# Side-chain changes in a minibinder against a thioesterase domain-containing protein

The target is a thioesterase domain-containing protein from unclassified Betaproteobacteria.

Target sequence: MNCGGRAEIAFSTTIRVYFQDTDAGEVVYHGAYLNFFERARTEWLRHLGFEQPQLMRRFGVMFIVRSLEVKYMRPARLDDLVDVSVEVSRMGRAQVTLAQEVRNKNESLVRANVNLACVSTGEFRPQPLPEEIGAAFSGTAGTTTNKRNAKQ

Starting binder sequence: SAEELTVSITRDGDRVTITIERGGVVAERIFDVSPDVDLEAVLAEMRRFLREQLGFDDSFFREVEEIVLF

The predicted pose of the binder on its target:
């Protein structure tokens, strides 16, 4: 299941940079990285067993971005194959902060801190993280290899 | 080193702050998003500010809308 475990390797997904992501086939637009980050969060949730439409049906909640900080250090370019990571850096009762990064091989290109609020689907009011979801998020926050005893 | 850029969009109550820092130079705007403002006009001003600072890209504006509308 989780390959690497001990090094707390952050979840990541691979994205190919397409022409539409770039300014005339050269560097990726600053805003296009937001799409990469969102796609990575979607795949991260899927990996944890939480497809977004089912989150809304099963738990009556959804996640919205409350705050966003993005630091652009070096650009990605057309046809790059980048890895986009997701790591839980902080959890509150009704919110989670994610550290995300776009890397090209061993080079960090763009980093983000994303604060997500857990809200009700009907009225968008703050809701506590459902226990099952909070437990899954805690497992990605650098859980040690001690958990392997129960699974191996 | 390459010119670093930091973009921050944060909401605190009825205030949304957009901060853009490029090479140590900061451009910052604070927008009132309380229930009694003309929200369409505020969103248009936010979009204009982002375009001035970052160029055309709808992805940032979609994130601004999410932060503002919730």
């Amino acid at each position: 299941m989780n390959c690497g475990g001990r090094a707390e390797i952050a979840f990541s997904t691979t994205i190919r940079v397409y022409f539409q992501d770039t300014d005339a086939g050269e560097v990726v637009y600053h805003g296009a990285y937001l799409n990469f980050f969102e796609r990575a969060r979607t795949e991260w949730l899927r990996h944890l067993g939480f497809e977004q439409p089912q989150l809304m049906r099963r738990f009556g909640v959804m996640f919205i971005v409350r705050s966003l900080e993005v630091k652009y250090m070096r650009p990605a370019r057309l046809d790059d194959l980048v890895d986009v990571s997701v790591e839980v850096s902080r959890m509150g009762r009704a919110q989670v902060t994610l550290a995300q990064e776009v890397r090209n091989k061993n080079e960090s290109l763009v980093r983000a801190n994303v604060n997500l609020a857990c809200v009700s689907t009907g009225e968008f009011r703050p809701q506590p993280l459902p226990e099952e979801i909070g437990a899954a998020f805690s497992g990605t926050a650098g859980t040690t290899t001690n958990k392997r005893n129960a699974k191996q | 080193s390459a010119e670093e850029l930091t973009v921050s969009i944060t909401r605190d109550g009825d205030r949304v702050t957009i901060t853009i820092e490029r090479g140590g130079v900061v451009a910052e705007r604070i927008f009132d998003v309380s229930p009694d403002v003309d929200l369409e006009a505020v969103l248009a001003e936010m979009r204009r500010f982002l375009r001035e600072q970052l160029g055309f890209d709808d992805s940032f504006f979609r994130e601004v809308e999410e932060i503002v509308l919730f």

None of these binders has been made or assayed; all structures and binding outcomes are computed predictions.

## 1. Positions 66 and 70

Binding is examined after changing binder glutamate 66 to arginine and phenylalanine 70 to asparagine, and the prediction is parity with the starting sequence, the initial working design. Arg66 trades contact with target Val65, including a hydrogen bond to its backbone, for a salt bridge with target Glu38. Asn70 still meets target Ile64 but leaves Phe124. Gains and losses may cancel, and neither change is kept.

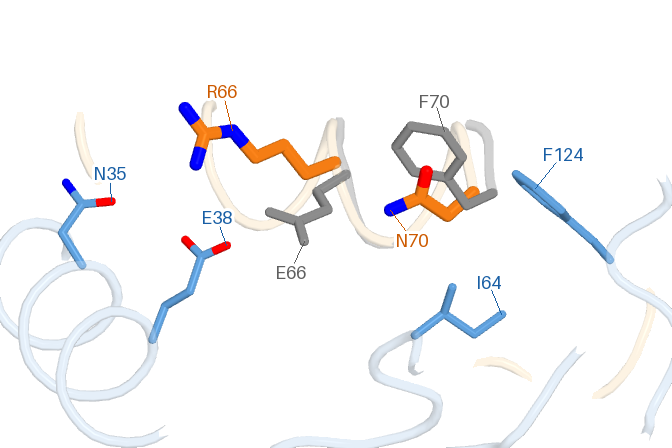
Glutamate 66 to arginine and phenylalanine 70 to asparagine near target Glu38, Ile64 and Phe124, with the old binder overlaid on the new pose (old side chains gray, new orange, target blue). In every panel, a dashed line is a polar contact in that particular model; a bond that most other predictions lack is treated as absent in the text.

## 2. Position 9

The binder's isoleucine 9 to glutamine variant is compared with the working design, and its predicted binding is equivalent. Either residue pairs with target Leu68 through a backbone hydrogen bond, which may explain the tolerance. Binder Glu63 shifts toward target Val65, away from Leu34 and the similarly charged Glu38. Ile9 stays.

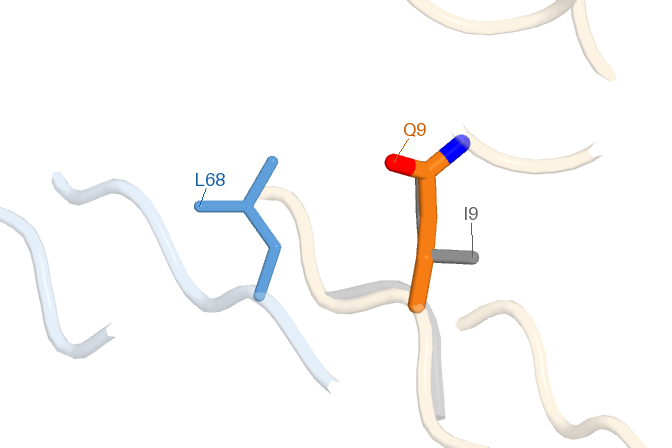
Isoleucine 9 to glutamine, beside target Leu68.

## 3. Position 59

With binder serine 59 changed to alanine, predicted binding improves over the working design. Ser59, in the second helix, rests against target Gly31; Ala59 keeps that contact and adds target Leu34. A methyl group plausibly suits this nonpolar neighbor better than a hydroxyl does, and alanine also favors helices. The change enters the working design.

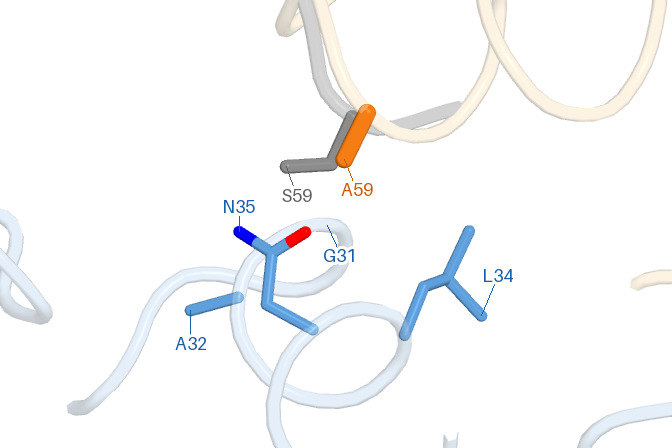
Serine 59 to alanine, with target Gly31, Ala32, Leu34 and Asn35.

## 4. Position 60

For binder phenylalanine 60 to leucine, the computed result is parity with the working design. The ring spans target His30, Gly31, Leu34 and Tyr72, whereas leucine reaches only Leu34. Binder Val7 now meets target Tyr72, and binder Phe70 gains a backbone hydrogen bond to target Arg66, possibly compensating. Phe60 is retained.

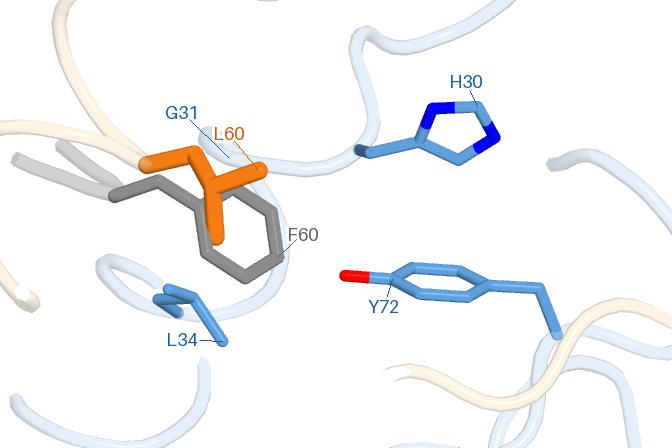
Phenylalanine 60 to leucine, among target His30, Gly31, Leu34 and Tyr72.

## 5. Position 9

The binder's isoleucine 9 to serine variant is set against the working design, and its binding is predicted to be worse. The backbone bond to target Leu68 survives, but binder Phe60 loses target His30 and Tyr72, even as binder Val7 gains the latter. Since glutamine is tolerated, lost bulk is a likelier cause than polarity. The change is dropped.

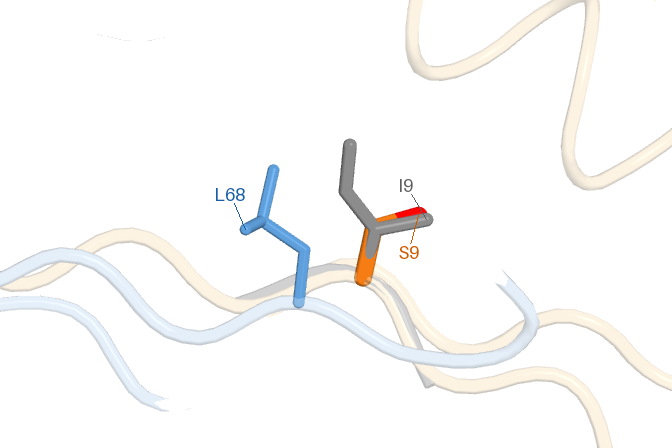
Isoleucine 9 to serine, beside target Leu68.

## 6. Positions 60 and 62

With binder phenylalanine 60 changed to methionine and arginine 62 to tyrosine, predicted binding holds steady. Met60 preserves the ring's contacts except target Tyr72, which binder Val7 picks up. Tyr62 forfeits arginine's hydrogen bond to target Asn35, and binder Glu66 releases target Ile64 and Val65. A new hydrogen bond from binder Asp57 to the target His30 backbone may help offset these losses. Neither change is adopted.

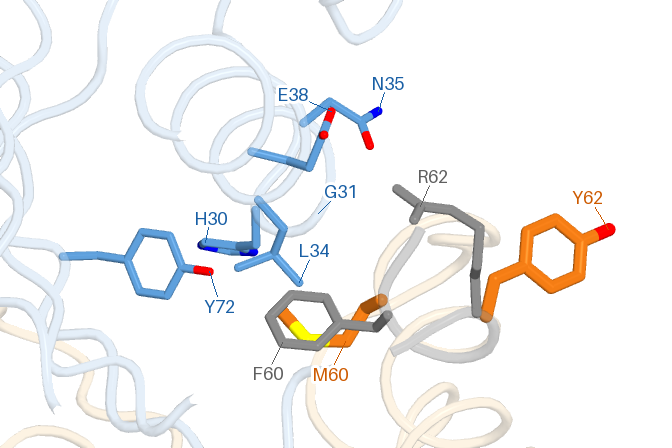
Phenylalanine 60 to methionine and arginine 62 to tyrosine, near target His30, Leu34, Asn35 and Tyr72.

## 7. Positions 5 and 59

Binding is examined for binder leucine 5 to glycine with alanine 59 to leucine, and the prediction is a loss relative to the working design. Gly5 keeps the strand's backbone bond to target Tyr72 but has no side chain to lay against that residue or target His30. Leu59 exchanges target Leu34 for Tyr29 and Ala32, and the salt bridge from binder Glu4 to target Lys71 disappears. Either change could be responsible, and both are discarded.

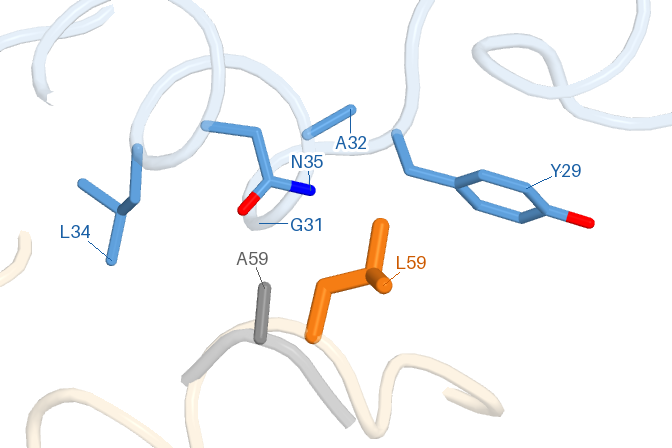
Alanine 59 to leucine, with target Tyr29, Gly31, Ala32 and Leu34.

## 8. Position 57

The binder's aspartate 57 to leucine variant is compared with the working design, and its predicted binding is far worse. Asp57, in the loop before the second helix, hydrogen-bonds to the backbone of target Gly31. Leucine touches target His30 instead, but its side chain cannot form that bond, suggesting that nonpolar contact is a poor substitute here. Asp57 stays.

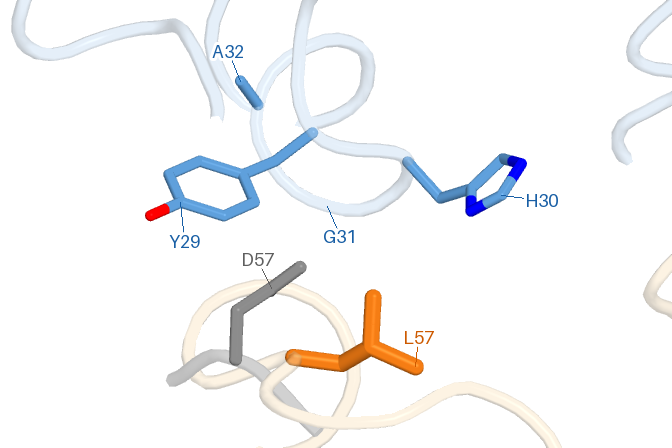
Aspartate 57 to leucine, beside target Tyr29, His30, Gly31 and Ala32.

## 9. Positions 57 and 60

With binder aspartate 57 changed to methionine and phenylalanine 60 to leucine, predicted binding deteriorates sharply. Met57 loses the bond to target Gly31 and finds no lasting partner, while Leu60 retains only target Leu34. Because Leu60 alone is neutral in trial 4, removal of the aspartate is the probable cause. Neither change is kept.

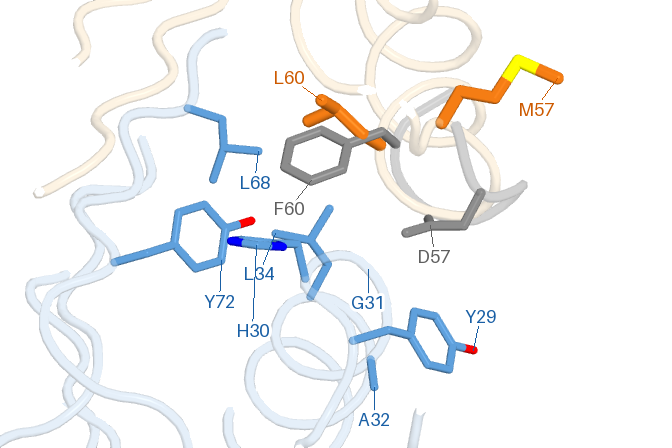
Aspartate 57 to methionine and phenylalanine 60 to leucine, near target His30, Gly31, Leu34 and Tyr72.

## 10. Position 5

For binder leucine 5 to methionine, the modelled result is parity with the working design. Methionine, similarly nonpolar, reproduces the contacts with target His30 and Tyr72 and the backbone bond to Tyr72. Binder Ser8 loses touch with target Glu69 at no evident cost. The working design is unchanged.

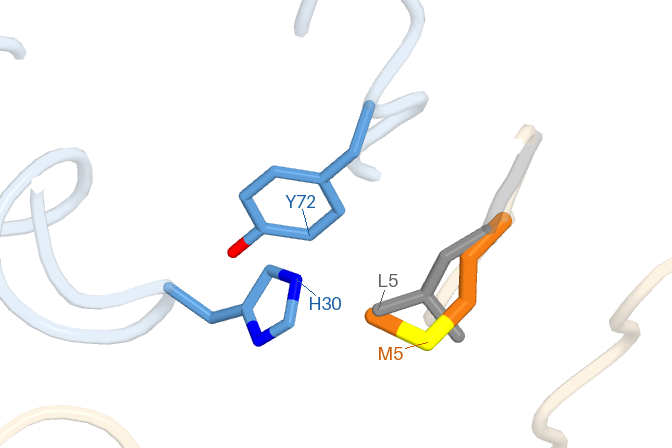
Leucine 5 to methionine, against target His30 and Tyr72.

## 11. Positions 67 and 70

The variant combining binder isoleucine 67 to glutamate and phenylalanine 70 to glutamate is assessed, and its predicted binding is far worse. In the working design, Ile67 lies against target Val65 and Arg66, and Phe70 against target Ile64 and Phe124. The variant cannot be placed reliably, so its contacts are unknown. Carboxylates plausibly suit this largely nonpolar patch poorly, but their separate effects are unresolved. Both are dropped.

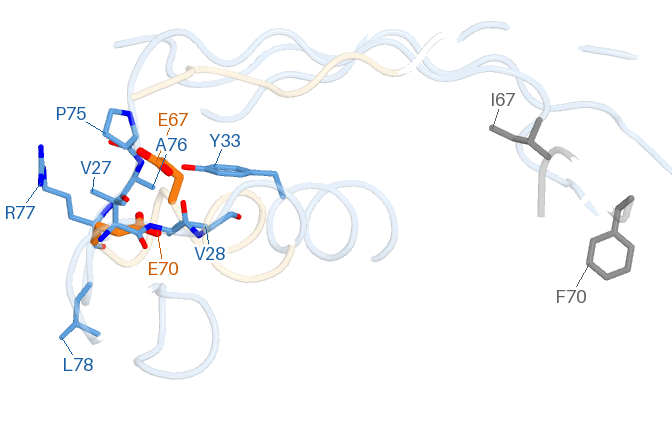
Isoleucine 67 to glutamate and phenylalanine 70 to glutamate, overlaid on the earlier design's pose, with target Tyr29, Tyr33, Pro75 and Arg77 drawn.

## 12. Position 60

With binder phenylalanine 60 changed to methionine alone, predicted binding holds steady. Met60 covers target His30, Gly31 and Leu34 but not Tyr72. Binder Val7 and Ile9 gain contact with target Tyr72 and Leu68, respectively, while binder Glu66 loses its packing against target Ile64 and Val65. An aromatic ring appears dispensable here, although Phe60 remains in the working design.

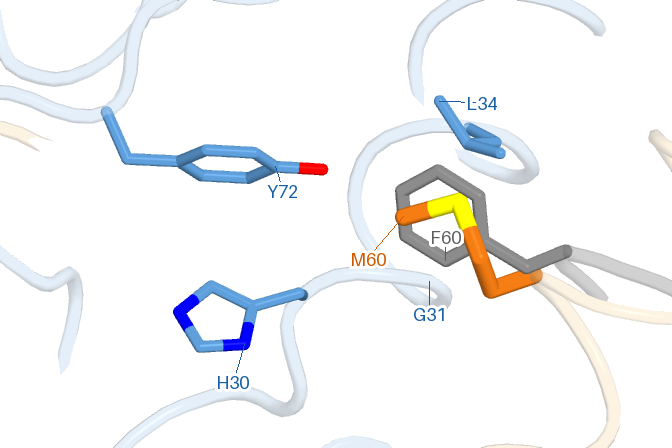
Phenylalanine 60 to methionine, among target His30, Gly31, Leu34 and Tyr72.

## 13. Positions 57 and 70

Binding is examined for binder aspartate 57 to leucine with phenylalanine 70 to methionine, and the prediction is a large loss. Met70 preserves the contacts with target Ile64 and Phe124, whereas Leu57 gives up the bond to target Gly31 and makes no persistent contact. Leu57 alone causes a large loss in trial 8 and is probably sufficient to explain this one. Both changes are discarded.

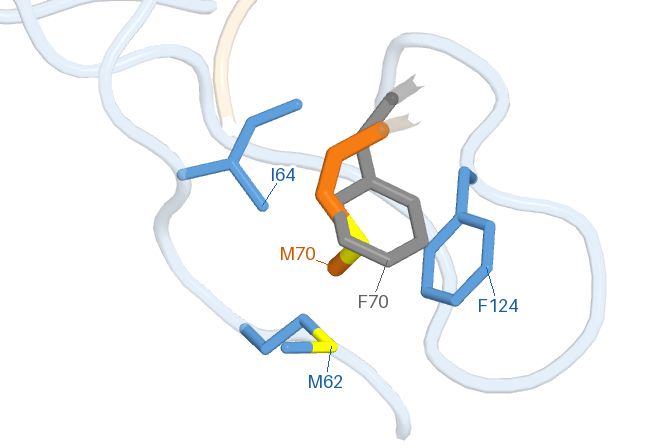
Phenylalanine 70 to methionine, near target Met62, Ile64 and Phe124.

## 14. Position 67

The binder's isoleucine 67 to phenylalanine variant is set against the working design, and its computed binding is equivalent. The ring keeps target Val65 and Arg66 and extends to Ser67. Binder Arg11 and Asp57 gain hydrogen bonds to the target backbone, but binder Ser8, Phe60 and Glu66 each lose some packing. The larger residue seems to redistribute contacts without net benefit, and Ile67 stays.

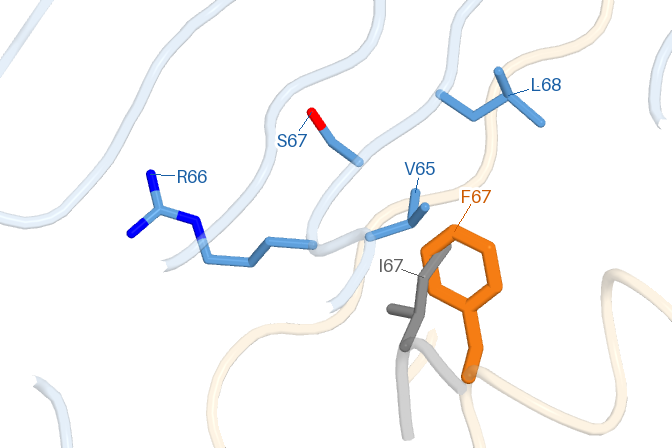
Isoleucine 67 to phenylalanine, along target Val65, Arg66, Ser67 and Leu68.

## 15. Position 7

With binder valine 7 changed to methionine, predicted binding deteriorates. Met7 keeps the backbone bond to target Val70 and adds packing against it. However, binder Asp57 loses its hydrogen bond to target Gly31, binder Ala59 leaves the same glycine, and binder Phe60 leaves target His30. Binder Leu54 and Phe56 meet this patch instead, suggesting that the longer side chain displaces the loop and the start of the helix. Val7 is retained.

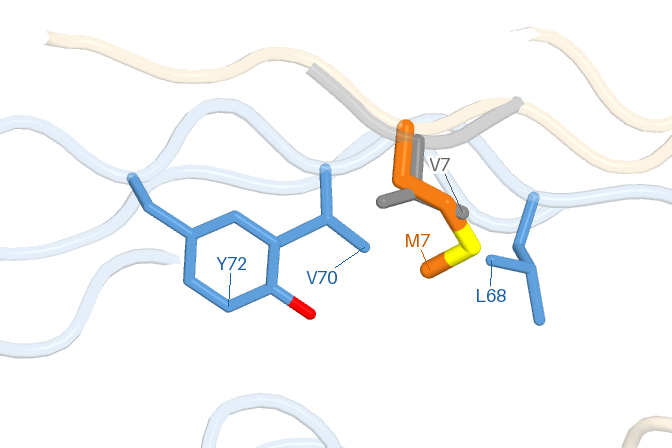
Valine 7 to methionine, with target Leu68, Val70 and Tyr72.

## 16. Positions 11 and 70

For binder arginine 11 to glutamine with phenylalanine 70 to glycine, the predicted result is a large loss of binding. Arg11 makes a backbone hydrogen bond to target Ser67, whereas Gln11 only grazes target Arg66. Gly70 keeps little of the ring's contact with target Ile64 and Phe124. Both changes may loosen this end of the interface, but neither is isolated, and neither is kept.

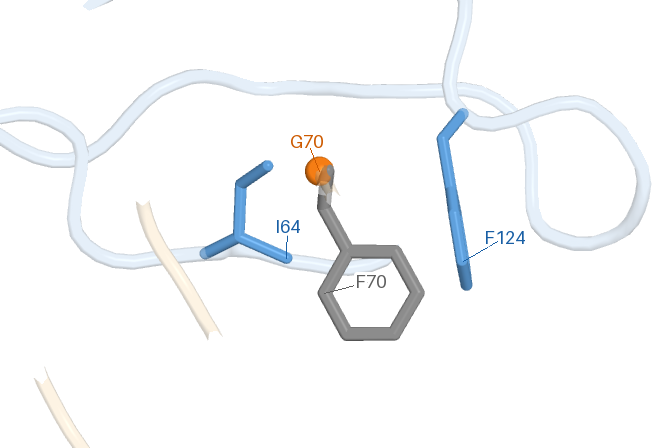
Phenylalanine 70 to glycine, beside target Ile64 and Phe124.

## 17. Positions 3 and 5

The variant combining binder glutamate 3 to phenylalanine and leucine 5 to methionine is compared with the working design, and its predicted binding is better. Glu3, in the N-terminal loop, has no stable target partner. Phe3 makes a backbone hydrogen bond to target His30 and nestles among target His30, Tyr33, Tyr72, Met73, Arg74, Pro75 and Val110. Met5 preserves leucine's contacts, while binder Glu4 loses its salt bridge to target Lys71 and binder Ser8 leaves target Glu69.

Since Met5 alone is neutral in trial 10, the gain most likely comes from seating the ring in this largely aromatic and nonpolar pocket. Both changes enter the working design.

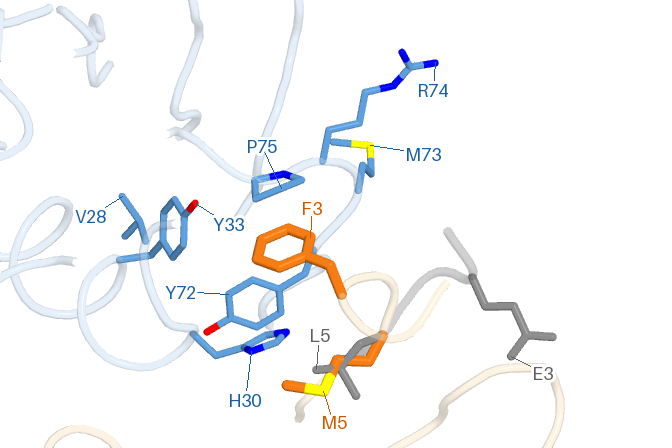
Glutamate 3 to phenylalanine and leucine 5 to methionine near target His30, Tyr33, Tyr72 and Pro75, with the old binder overlaid on the new pose.

## 18. Position 66

With binder glutamate 66 changed to glutamine, predicted binding holds steady. Glu66 lies against target Ile64 and Val65 and hydrogen-bonds to the Val65 backbone, while Gln66 only brushes Val65. These interactions appear to contribute little, consistent with trials 1 and 6. Glu66 stays.

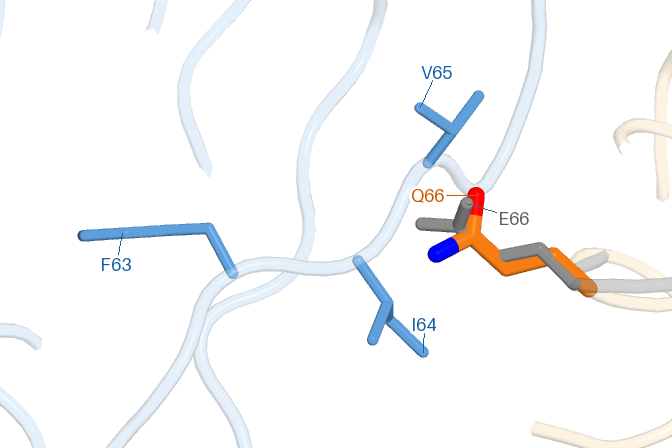
Glutamate 66 to glutamine, near target Phe63, Ile64 and Val65.

## 19. Positions 9 and 62

Binding is examined for binder isoleucine 9 to threonine with arginine 62 to valine, and the prediction is a loss relative to the working design. Thr9 maintains the backbone bond to target Leu68, and Val62 gives up only a marginal contact with target Asn35. The contacts do not explain the result; reduced bulk at position 9 or valine's low helix propensity could contribute. Neither change is adopted.

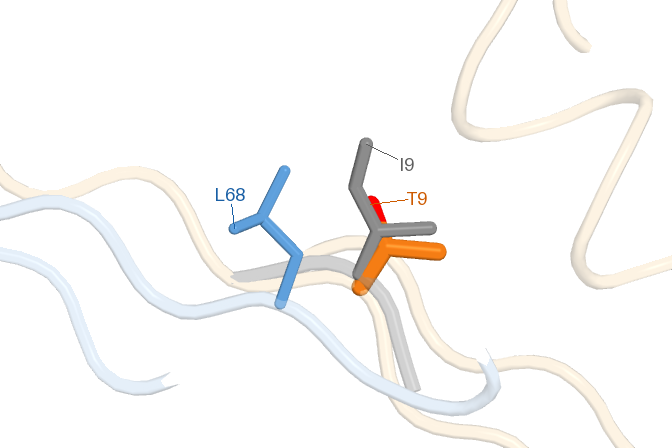
Isoleucine 9 to threonine, beside target Leu68.

## The resulting design and the target's preferences

The best design carries serine 59 to alanine, glutamate 3 to phenylalanine and leucine 5 to methionine. It is predicted to bind far better than the starting sequence, and its interface is modelled with confidence.

Final binder sequence: SAFEMTVSITRDGDRVTITIERGGVVAERIFDVSPDVDLEAVLAEMRRFLREQLGFDDAFFREVEEIVLF

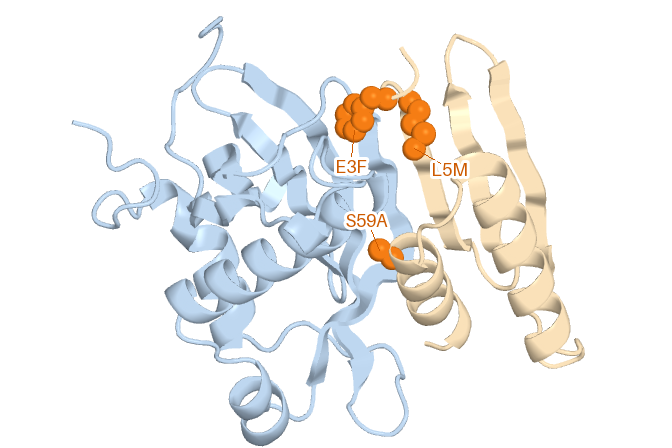
The final complex, with the target pale blue, the binder pale orange and the side chains that differ from the start as orange spheres.

The predictions favor a binder strand whose positions 5, 7 and 9 pair with the backbone of target Tyr72, Val70 and Leu68, preceded by phenylalanine at position 3 in the pocket beside target Tyr33 and Pro75. Along this strand, position 5 accepts leucine or methionine, position 7 prefers compact valine to methionine, and position 9 appears to need the bulk of isoleucine or glutamine, with serine disfavored.

Around target Gly31 and Leu34, they favor a hydrogen-bonding aspartate at binder position 57, alanine at 59 and a sizable nonpolar residue at 60. At the binder's C terminus, isoleucine or phenylalanine suits position 67, and phenylalanine at 70 covers target Ile64 and Phe124, although asparagine is tolerated there alongside binder Arg66. Position 66 itself is permissive. The changes most to avoid, by prediction, are nonpolar replacements of binder Asp57, glutamates at 67 and 70 together, and glycine at 70 combined with glutamine at 11.